# Substitutions in a minibinder against ribosomal silencing factor RsfS

The target was the ribosomal silencing factor RsfS from Pseudomonadota.

Target sequence: MNLEEMKAAVVDALEDVKATDINVIDVSEMTSLTSCMIIASGSSNRQTKALADNVQKKLKEKGADINGVEGEREGEWVLVDLGDIVVHIMLPATRDYYNLEQLWGAAESRRHNAKAAG

Starting binder sequence: SKLEQVIAVFRYLKGSKFTTVILAMLEIFLYPNDFSNDELDELFEVLSELFPQLRDEVKEIIDKYKN

Co-folded model of the target and the binder:
Amino acid sequence: MNLEEMKAAVVDALEDVKATDINVIDVSEMTSLTSCMIIASGSSNRQTKALADNVQKKLKEKGADINGVEGEREGEWVLVDLGDIVVHIMLPATRDYYNLEQLWGAAESRRHNAKAAG
Amino acid sequence: SKLEQVIAVFRYLKGSKFTTVILAMLEIFLYPNDFSNDELDELFEVLSELFPQLRDEVKEIIDKYKN
Repeated sequence: MNLEEMKAAVVDALEDVKATDINVIDVSEMTSLTSCMIIASGSSNRQTKALADNVQKKLKEKGADINGVEGEREGEWVLVDLGDIVVHIMLPATRDYYNLEQLWGAAESRRHNAKAAG
Repeated sequence: SKLEQVIAVFRYLKGSKFTTVILAMLEIFLYPNDFSNDELDELFEVLSELFPQLRDEVKEIIDKYKN
């Protein structure tokens, strides 16, 4: 299963369970240890767990290996490690607080400043 | 600050068994290479405390960005 097929399968699995704000980030130029980070929101701890479960199920059905899952008990930030893809499923408040997407983007003006000034 | 926010992420992930993910996230955070040597030293000290079994790997990654 190639990277593009894996990305599509993860996005489809997240959409099946009604994840919001799905963001697919290519990190292959930033690290050699994985290729893609996918970040999505679930509105409750129960939904983040259900999203993680469906990602695992759908990727296993397509023959992918699941390296591990963490954070399911609390459900605030669930990590699913698929090797070439790492999936981050977060409550919206947790996602806003840690702001991974801005930390992973351009270093300058990482907060809200560029959009606010515009 | 950027350093404080990066540290907050790793404090949340303390105890994680996803060593490859921890190291990948570190490389991604350092990719813009916006940190001073003092900030990199502080990050190394914090990460060595949070993930002592990764100390050598973290040092190797951080040292790539020091002057």

All structures and binding outcomes described here were computed, and none was measured.

## 1. F18P

The substitution F18P, in the loop between the binder's first two helices, reduced predicted binding relative to the starting design, the first parent. F18 had rested against target G68, V69, E70, L79 and D81, whereas proline only grazed G68 and D81. Binder S16 also lost its hydrogen bond to target E70. New contacts from binder K2 and Y12 did not compensate, probably because proline left this patch of strands uncovered and constrained the loop.

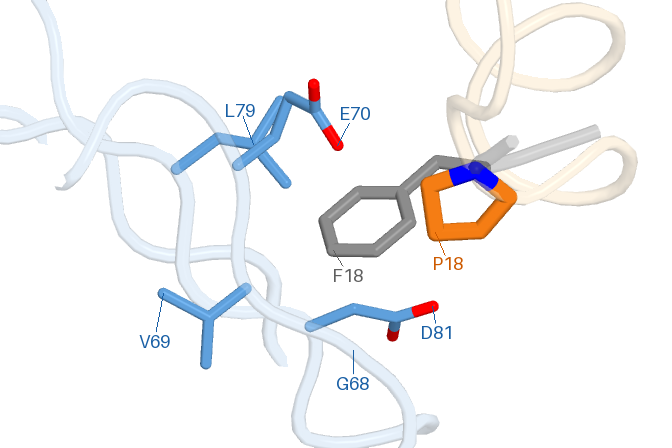
F18P beside target G68, V69, E70, L79 and D81, with the old side chain in gray, the new one in orange and target residues in blue. Dashes in these pictures mark polar contacts in a single prediction; the description keeps to bonds found in a majority of the models.

## 2. Y12M

With Y12M, in binder helix 1, the variant came out behind in the prediction. Methionine lay against target W77 and Y98 just as tyrosine had, so the contacts did not explain the loss. A flexible thioether may have matched this aromatic pair less well than a ring with a polar tip.

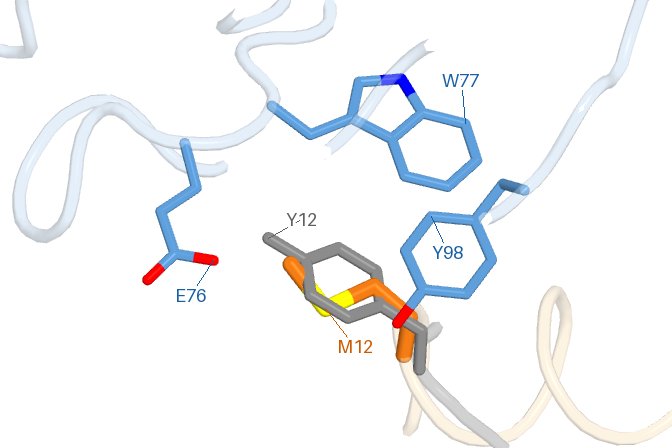
Y12M with target E76, W77 and Y98.

## 3. M25Y

M25Y, in binder helix 2, had a negative predicted effect. Methionine had touched target W104. Tyrosine kept that contact, reached target M37, W77 and H88, and formed a hydrogen bond with H88. The wider reach brought no benefit, possibly because the rigid ring crowded this part of the interface.

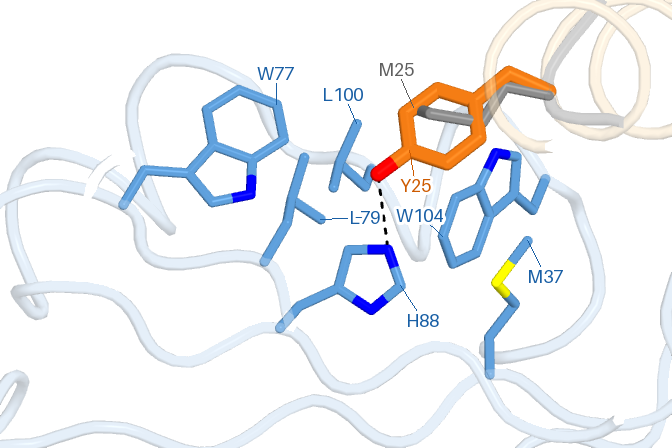
M25Y among target M37, W77, L79, H88, L100 and W104.

## 4. Y12F and Y31A

Together, Y12F in helix 1 and Y31A in helix 2 were predicted to be damaging. Binder F12 stayed against target W77 and Y98 and also met E76. Binder Y31 had covered target E29 and M30, but alanine reached only M30. Either the missing hydroxyl at position 12 or the smaller surface at position 31 could have been responsible.

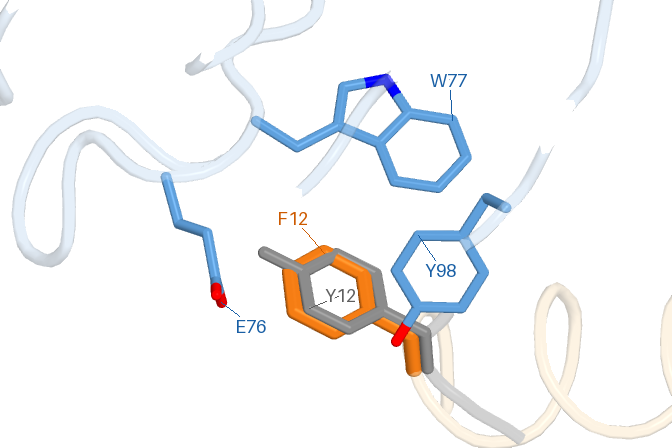
Y12F next to target E76, W77 and Y98.

## 5. A24F and I28L

The helix 2 substitutions A24F and I28L greatly reduced predicted binding. Binder A24 had touched only target L33, and phenylalanine extended to T34, M37 and V86. Binder L28 retained isoleucine's partners, target V27, M30, T31, M37 and W104. The ring may have been too bulky for a helix lying close to the target, or leucine's different branching may have fitted poorly. Neither was tested alone.

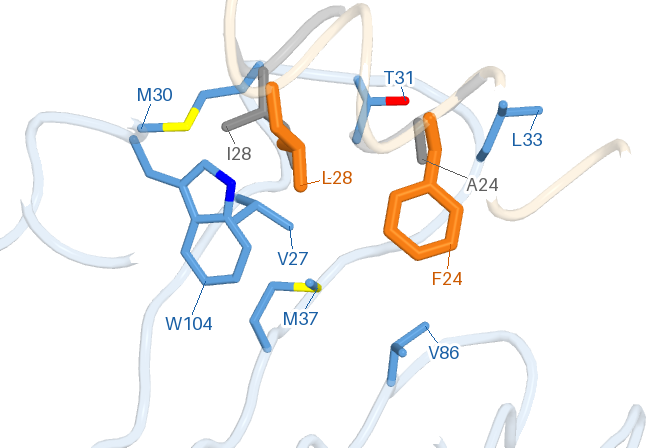
A24F and I28L against target V27, M30, T31, L33, M37, V86 and W104.

## 6. Y12I

Y12I left the variant behind the parent in the prediction. Isoleucine kept tyrosine's contacts with target W77 and Y98, so no lost partner accounted for the result. Taken with Y12M, it suggested that hydrophobic contact alone was not enough at this binder position.

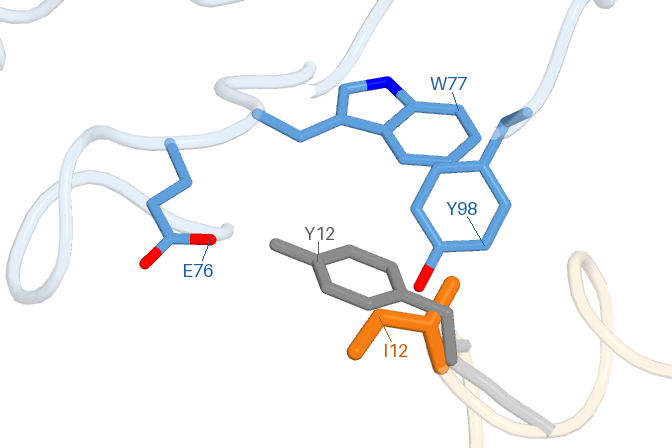
Y12I near target E76, W77 and Y98.

## 7. I28L and F29L

Combining I28L and F29L in helix 2 had a strongly negative predicted effect. Binder position 28 lost target T31, and position 29 lost target W104 while keeping L103. The backbone hydrogen bond from binder K17 to target E70 also disappeared, although binder Y12, M25 and Y31 gained contacts.

Both variants containing I28L fared very poorly, which cast suspicion on it, but removing the aromatic ring beside target W104 was also a plausible cause.

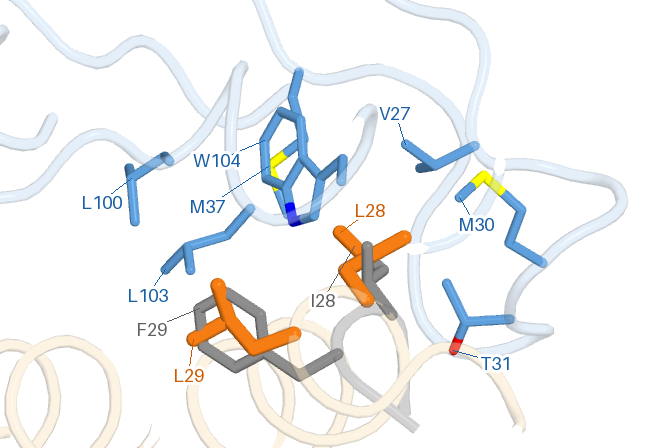
I28L and F29L with target V27, M30, T31, M37, L100, L103 and W104.

## 8. Y12K and P32N

Y12K in helix 1, with P32N at the end of helix 2, improved predicted binding. Lysine preserved tyrosine's contacts with target W77 and Y98 and added a salt bridge to E76, as suits a hydrocarbon chain ending in a positive charge. Binder P32 had rested on target A107. Asparagine, whose amide can both donate and accept hydrogen bonds, bonded to the backbone of target W104 and A107 and touched W104 and A106.

Elsewhere, binder V6 met target L103, binder L13 met target W77, and binder N33 formed a hydrogen bond to the backbone of target L103. The gain could not be assigned to either substitution alone, and both were carried forward in the new parent.

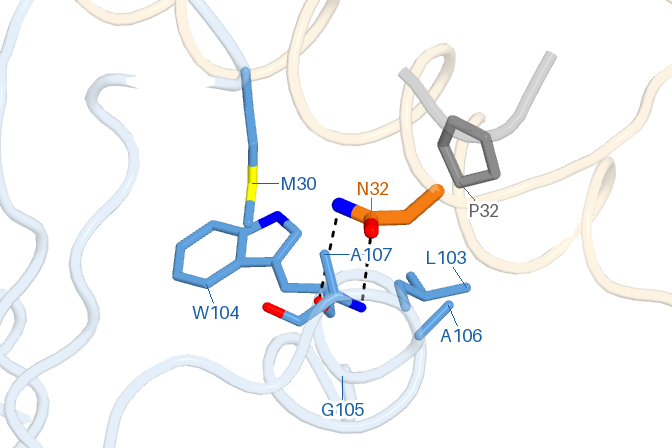
P32N beside target M30 and the stretch from L103 to A107.

## 9. L23V and E27Q

After L23V and E27Q, both in helix 2, predicted binding was essentially unchanged, and the parent was kept. Binder L23 had only brushed target L33, while valine settled against it. Binder Q27 hydrogen-bonded to target T31 as glutamate had, and binder A24 gained a contact with the same threonine. These conservative changes seemed to preserve the local fit.

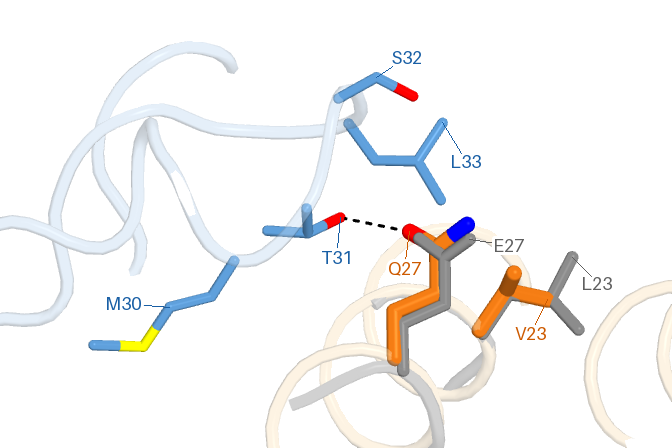
L23V and E27Q along target M30, T31, S32 and L33.

## 10. L23W

L23W was predicted to be severely damaging. Tryptophan made fuller contact with target L33 than leucine had, so the contacts offered no explanation. The large indole may have disturbed the binder's own packing or the seating of helix 2.

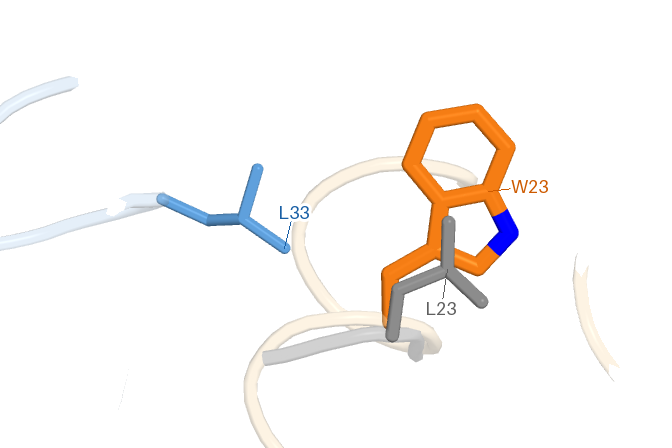
L23W next to target L33.

## 11. V58F

V58F, in binder helix 4, was predicted to be tolerated, with no gain to carry forward. Neither valine nor phenylalanine made lasting contact with the target, consistent with a position outside the interface.

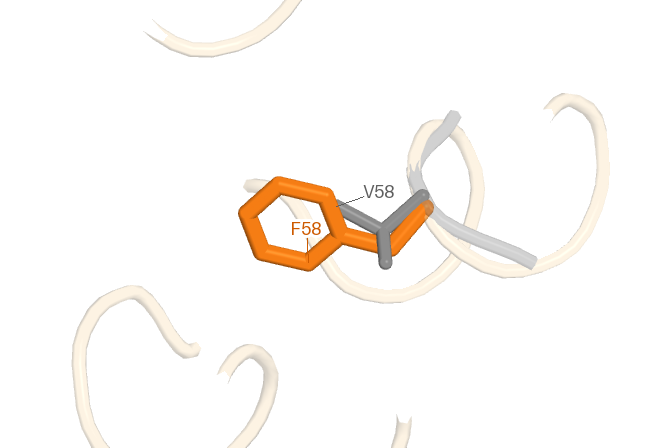
V58F, with no target residue near enough to be drawn.

## 12. K12W

K12W reduced predicted binding. Tryptophan remained against target W77 and Y98 and reached L79, but gave up lysine's salt bridge to E76. Binder V9 and L13 both lost contact with target W77. The bulky ring may have displaced its helix 1 neighbours, in addition to removing a charge beside an acidic residue.

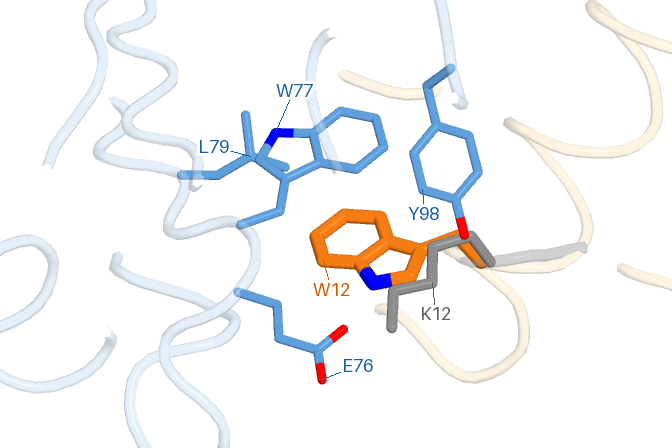
K12W among target E76, W77, L79 and Y98.

## 13. E27D

The E27D variant came out about level with the parent in the prediction and was not adopted. Aspartate, though shorter than glutamate, still touched and hydrogen-bonded to target T31, suggesting some latitude in side-chain length. Binder M25 lost its contact with target W104 at no evident cost.

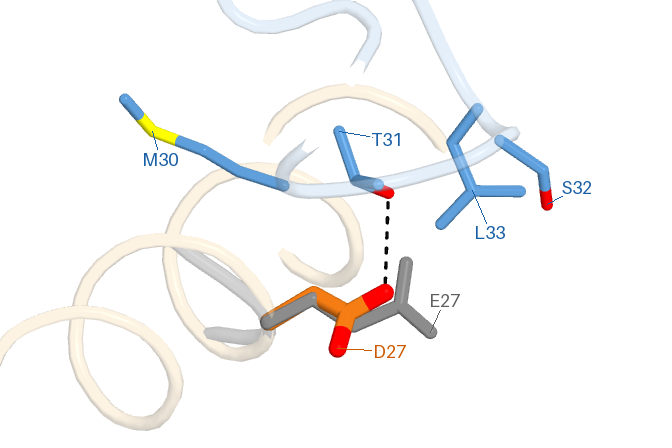
E27D beside target M30, T31, S32 and L33.

## 14. E27Q

On its own, E27Q had a neutral predicted effect, so the parent retained glutamate. Glutamine maintained the contact and hydrogen bond with target T31 and added a bond to the backbone of target S32. The negative charge thus appeared dispensable, and the extra bond brought no clear advantage.

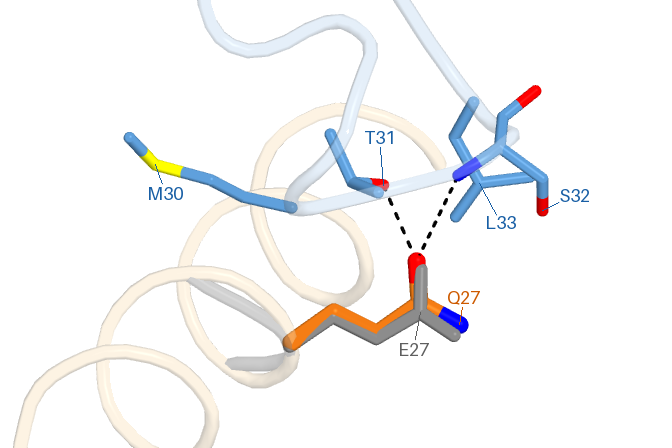
E27Q with target M30, T31, S32 and L33.

## 15. M25Q

M25Q, in helix 2, came out ahead in the prediction. In the current parent, methionine lay against target W77, H88 and W104, and glutamine exchanged that packing for a hydrogen bond to W104. Binder K2 gained contact with target L103, and binder Q5 formed a hydrogen bond to target Q102. Meanwhile, binder I28 lost target M37, and binder F29 lost target L100.

A polar side chain of about methionine's size seemed to suit this site better than the bulky tyrosine tried earlier, perhaps allowing the helices to settle differently. M25Q became part of the parent.

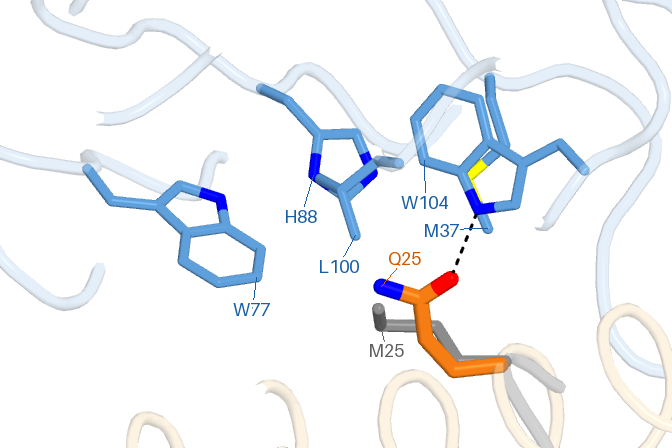
M25Q among target M37, W77, H88, L100 and W104.

## 16. F29W

With F29W, predicted binding was sharply reduced. Tryptophan kept phenylalanine's contacts with target L103 and W104 and added L100. However, binder K2 lost target L103, and binder Q5 lost its hydrogen bond to target Q102. The larger ring may have pushed this target helix away from the start of binder helix 1.

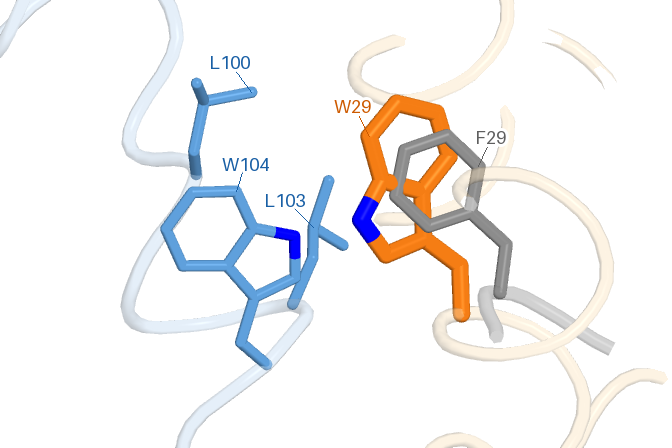
F29W against target L100, L103 and W104.

## 17. L23T

L23T left predicted binding about the same and was not carried forward. Like leucine, threonine made only glancing contact with target L33. Alongside the valine and tryptophan variants, this suggested a peripheral position where modest size mattered more than polarity.

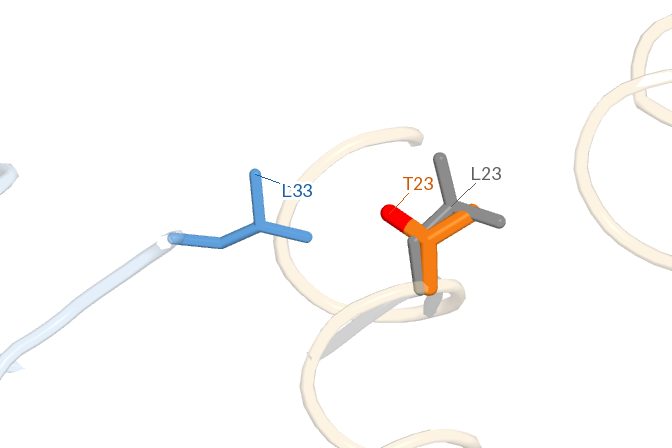
L23T near target L33.

## 18. K12R

K12R was predicted to be tolerated without benefit, and lysine stayed in the parent. Arginine lay against target W77 and Y98 but lacked the salt bridge to E76, so that bridge did not appear essential. A long side chain with a positive tip may have been sufficient beside these aromatic rings.

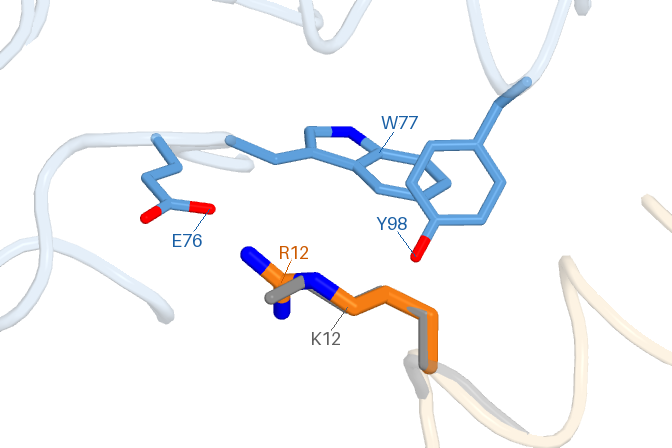
K12R beside target E76, W77 and Y98.

## 19. F18L

F18L, in the loop after binder helix 1, was predicted to be advantageous and was kept. Leucine gave up phenylalanine's contact with target V69 but still covered G68, E70, L79 and D81, and its backbone gained a hydrogen bond to E70. Unlike proline, leucine has a backbone NH and a projecting side chain, which may have let the loop engage E70 while keeping the patch covered.

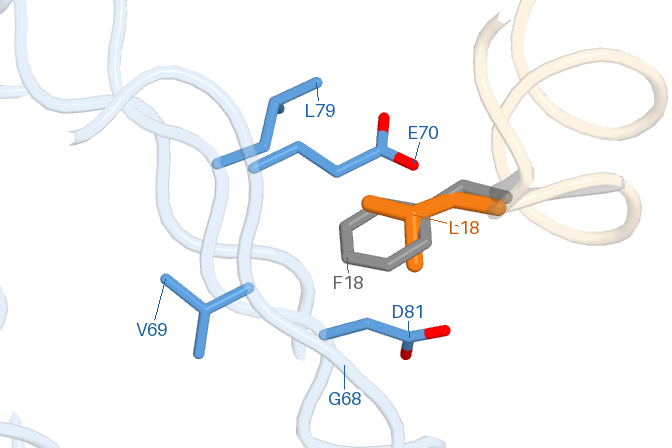
F18L with target G68, V69, E70, L79 and D81.

## The final design

The best design carried Y12K, F18L, M25Q and P32N. It came out far ahead of the starting design in the prediction, and its interface was modelled with confidence.

Final binder sequence: SKLEQVIAVFRKLKGSKLTTVILAQLEIFLYNNDFSNDELDELFEVLSELFPQLRDEVKEIIDKYKN

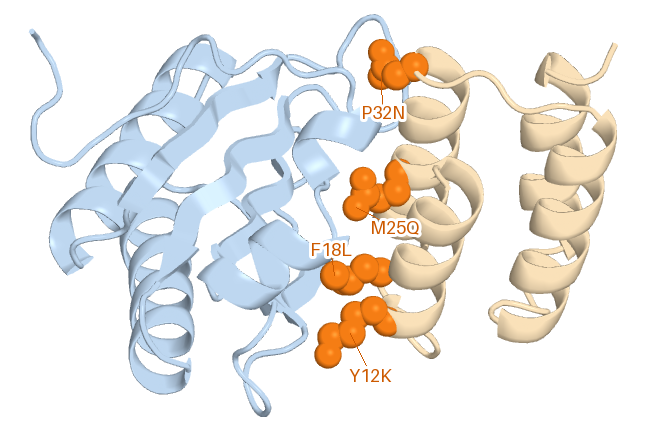
The whole final complex, with the target in pale blue, the binder in pale orange and the side chains that differ from the start as orange spheres.

## What the predictions favored against RsfS

In binder helix 1, the predictions favored lysine or arginine at position 12, against target W77 and Y98 and near E76. Methionine, isoleucine and tryptophan each fell behind their parents there. Binder V6, V9 and L13 supplied the surrounding hydrophobic contacts, although they were never varied. In the following loop, leucine was preferred at position 18, covering the target strands while binder residues 16 to 18 hydrogen-bonded to target E70.

In binder helix 2, the best design retained a small A24 against target L33, I28 against target V27, M30, T31 and W104, and F29 against target L103 and W104. Polar groups complemented this packing: binder Q25 hydrogen-bonded to target W104, and binder N32, introduced only together with K12, bonded to that residue's backbone. Binder position 27 accepted glutamate, aspartate or glutamine as a partner for target T31, and position 23 accepted modestly sized side chains.

The predictions argued against proline at binder position 18 and against added aromatic bulk in helix 2, as in L23W, M25Y and F29W. A24F, I28L, F29L, Y12F and Y31A also warranted caution, though they were seen only in losing pairs. Larger side chains often touched more of the target and still reduced predicted binding, so size and well-placed polar groups appeared to be better guides than the extent of contact.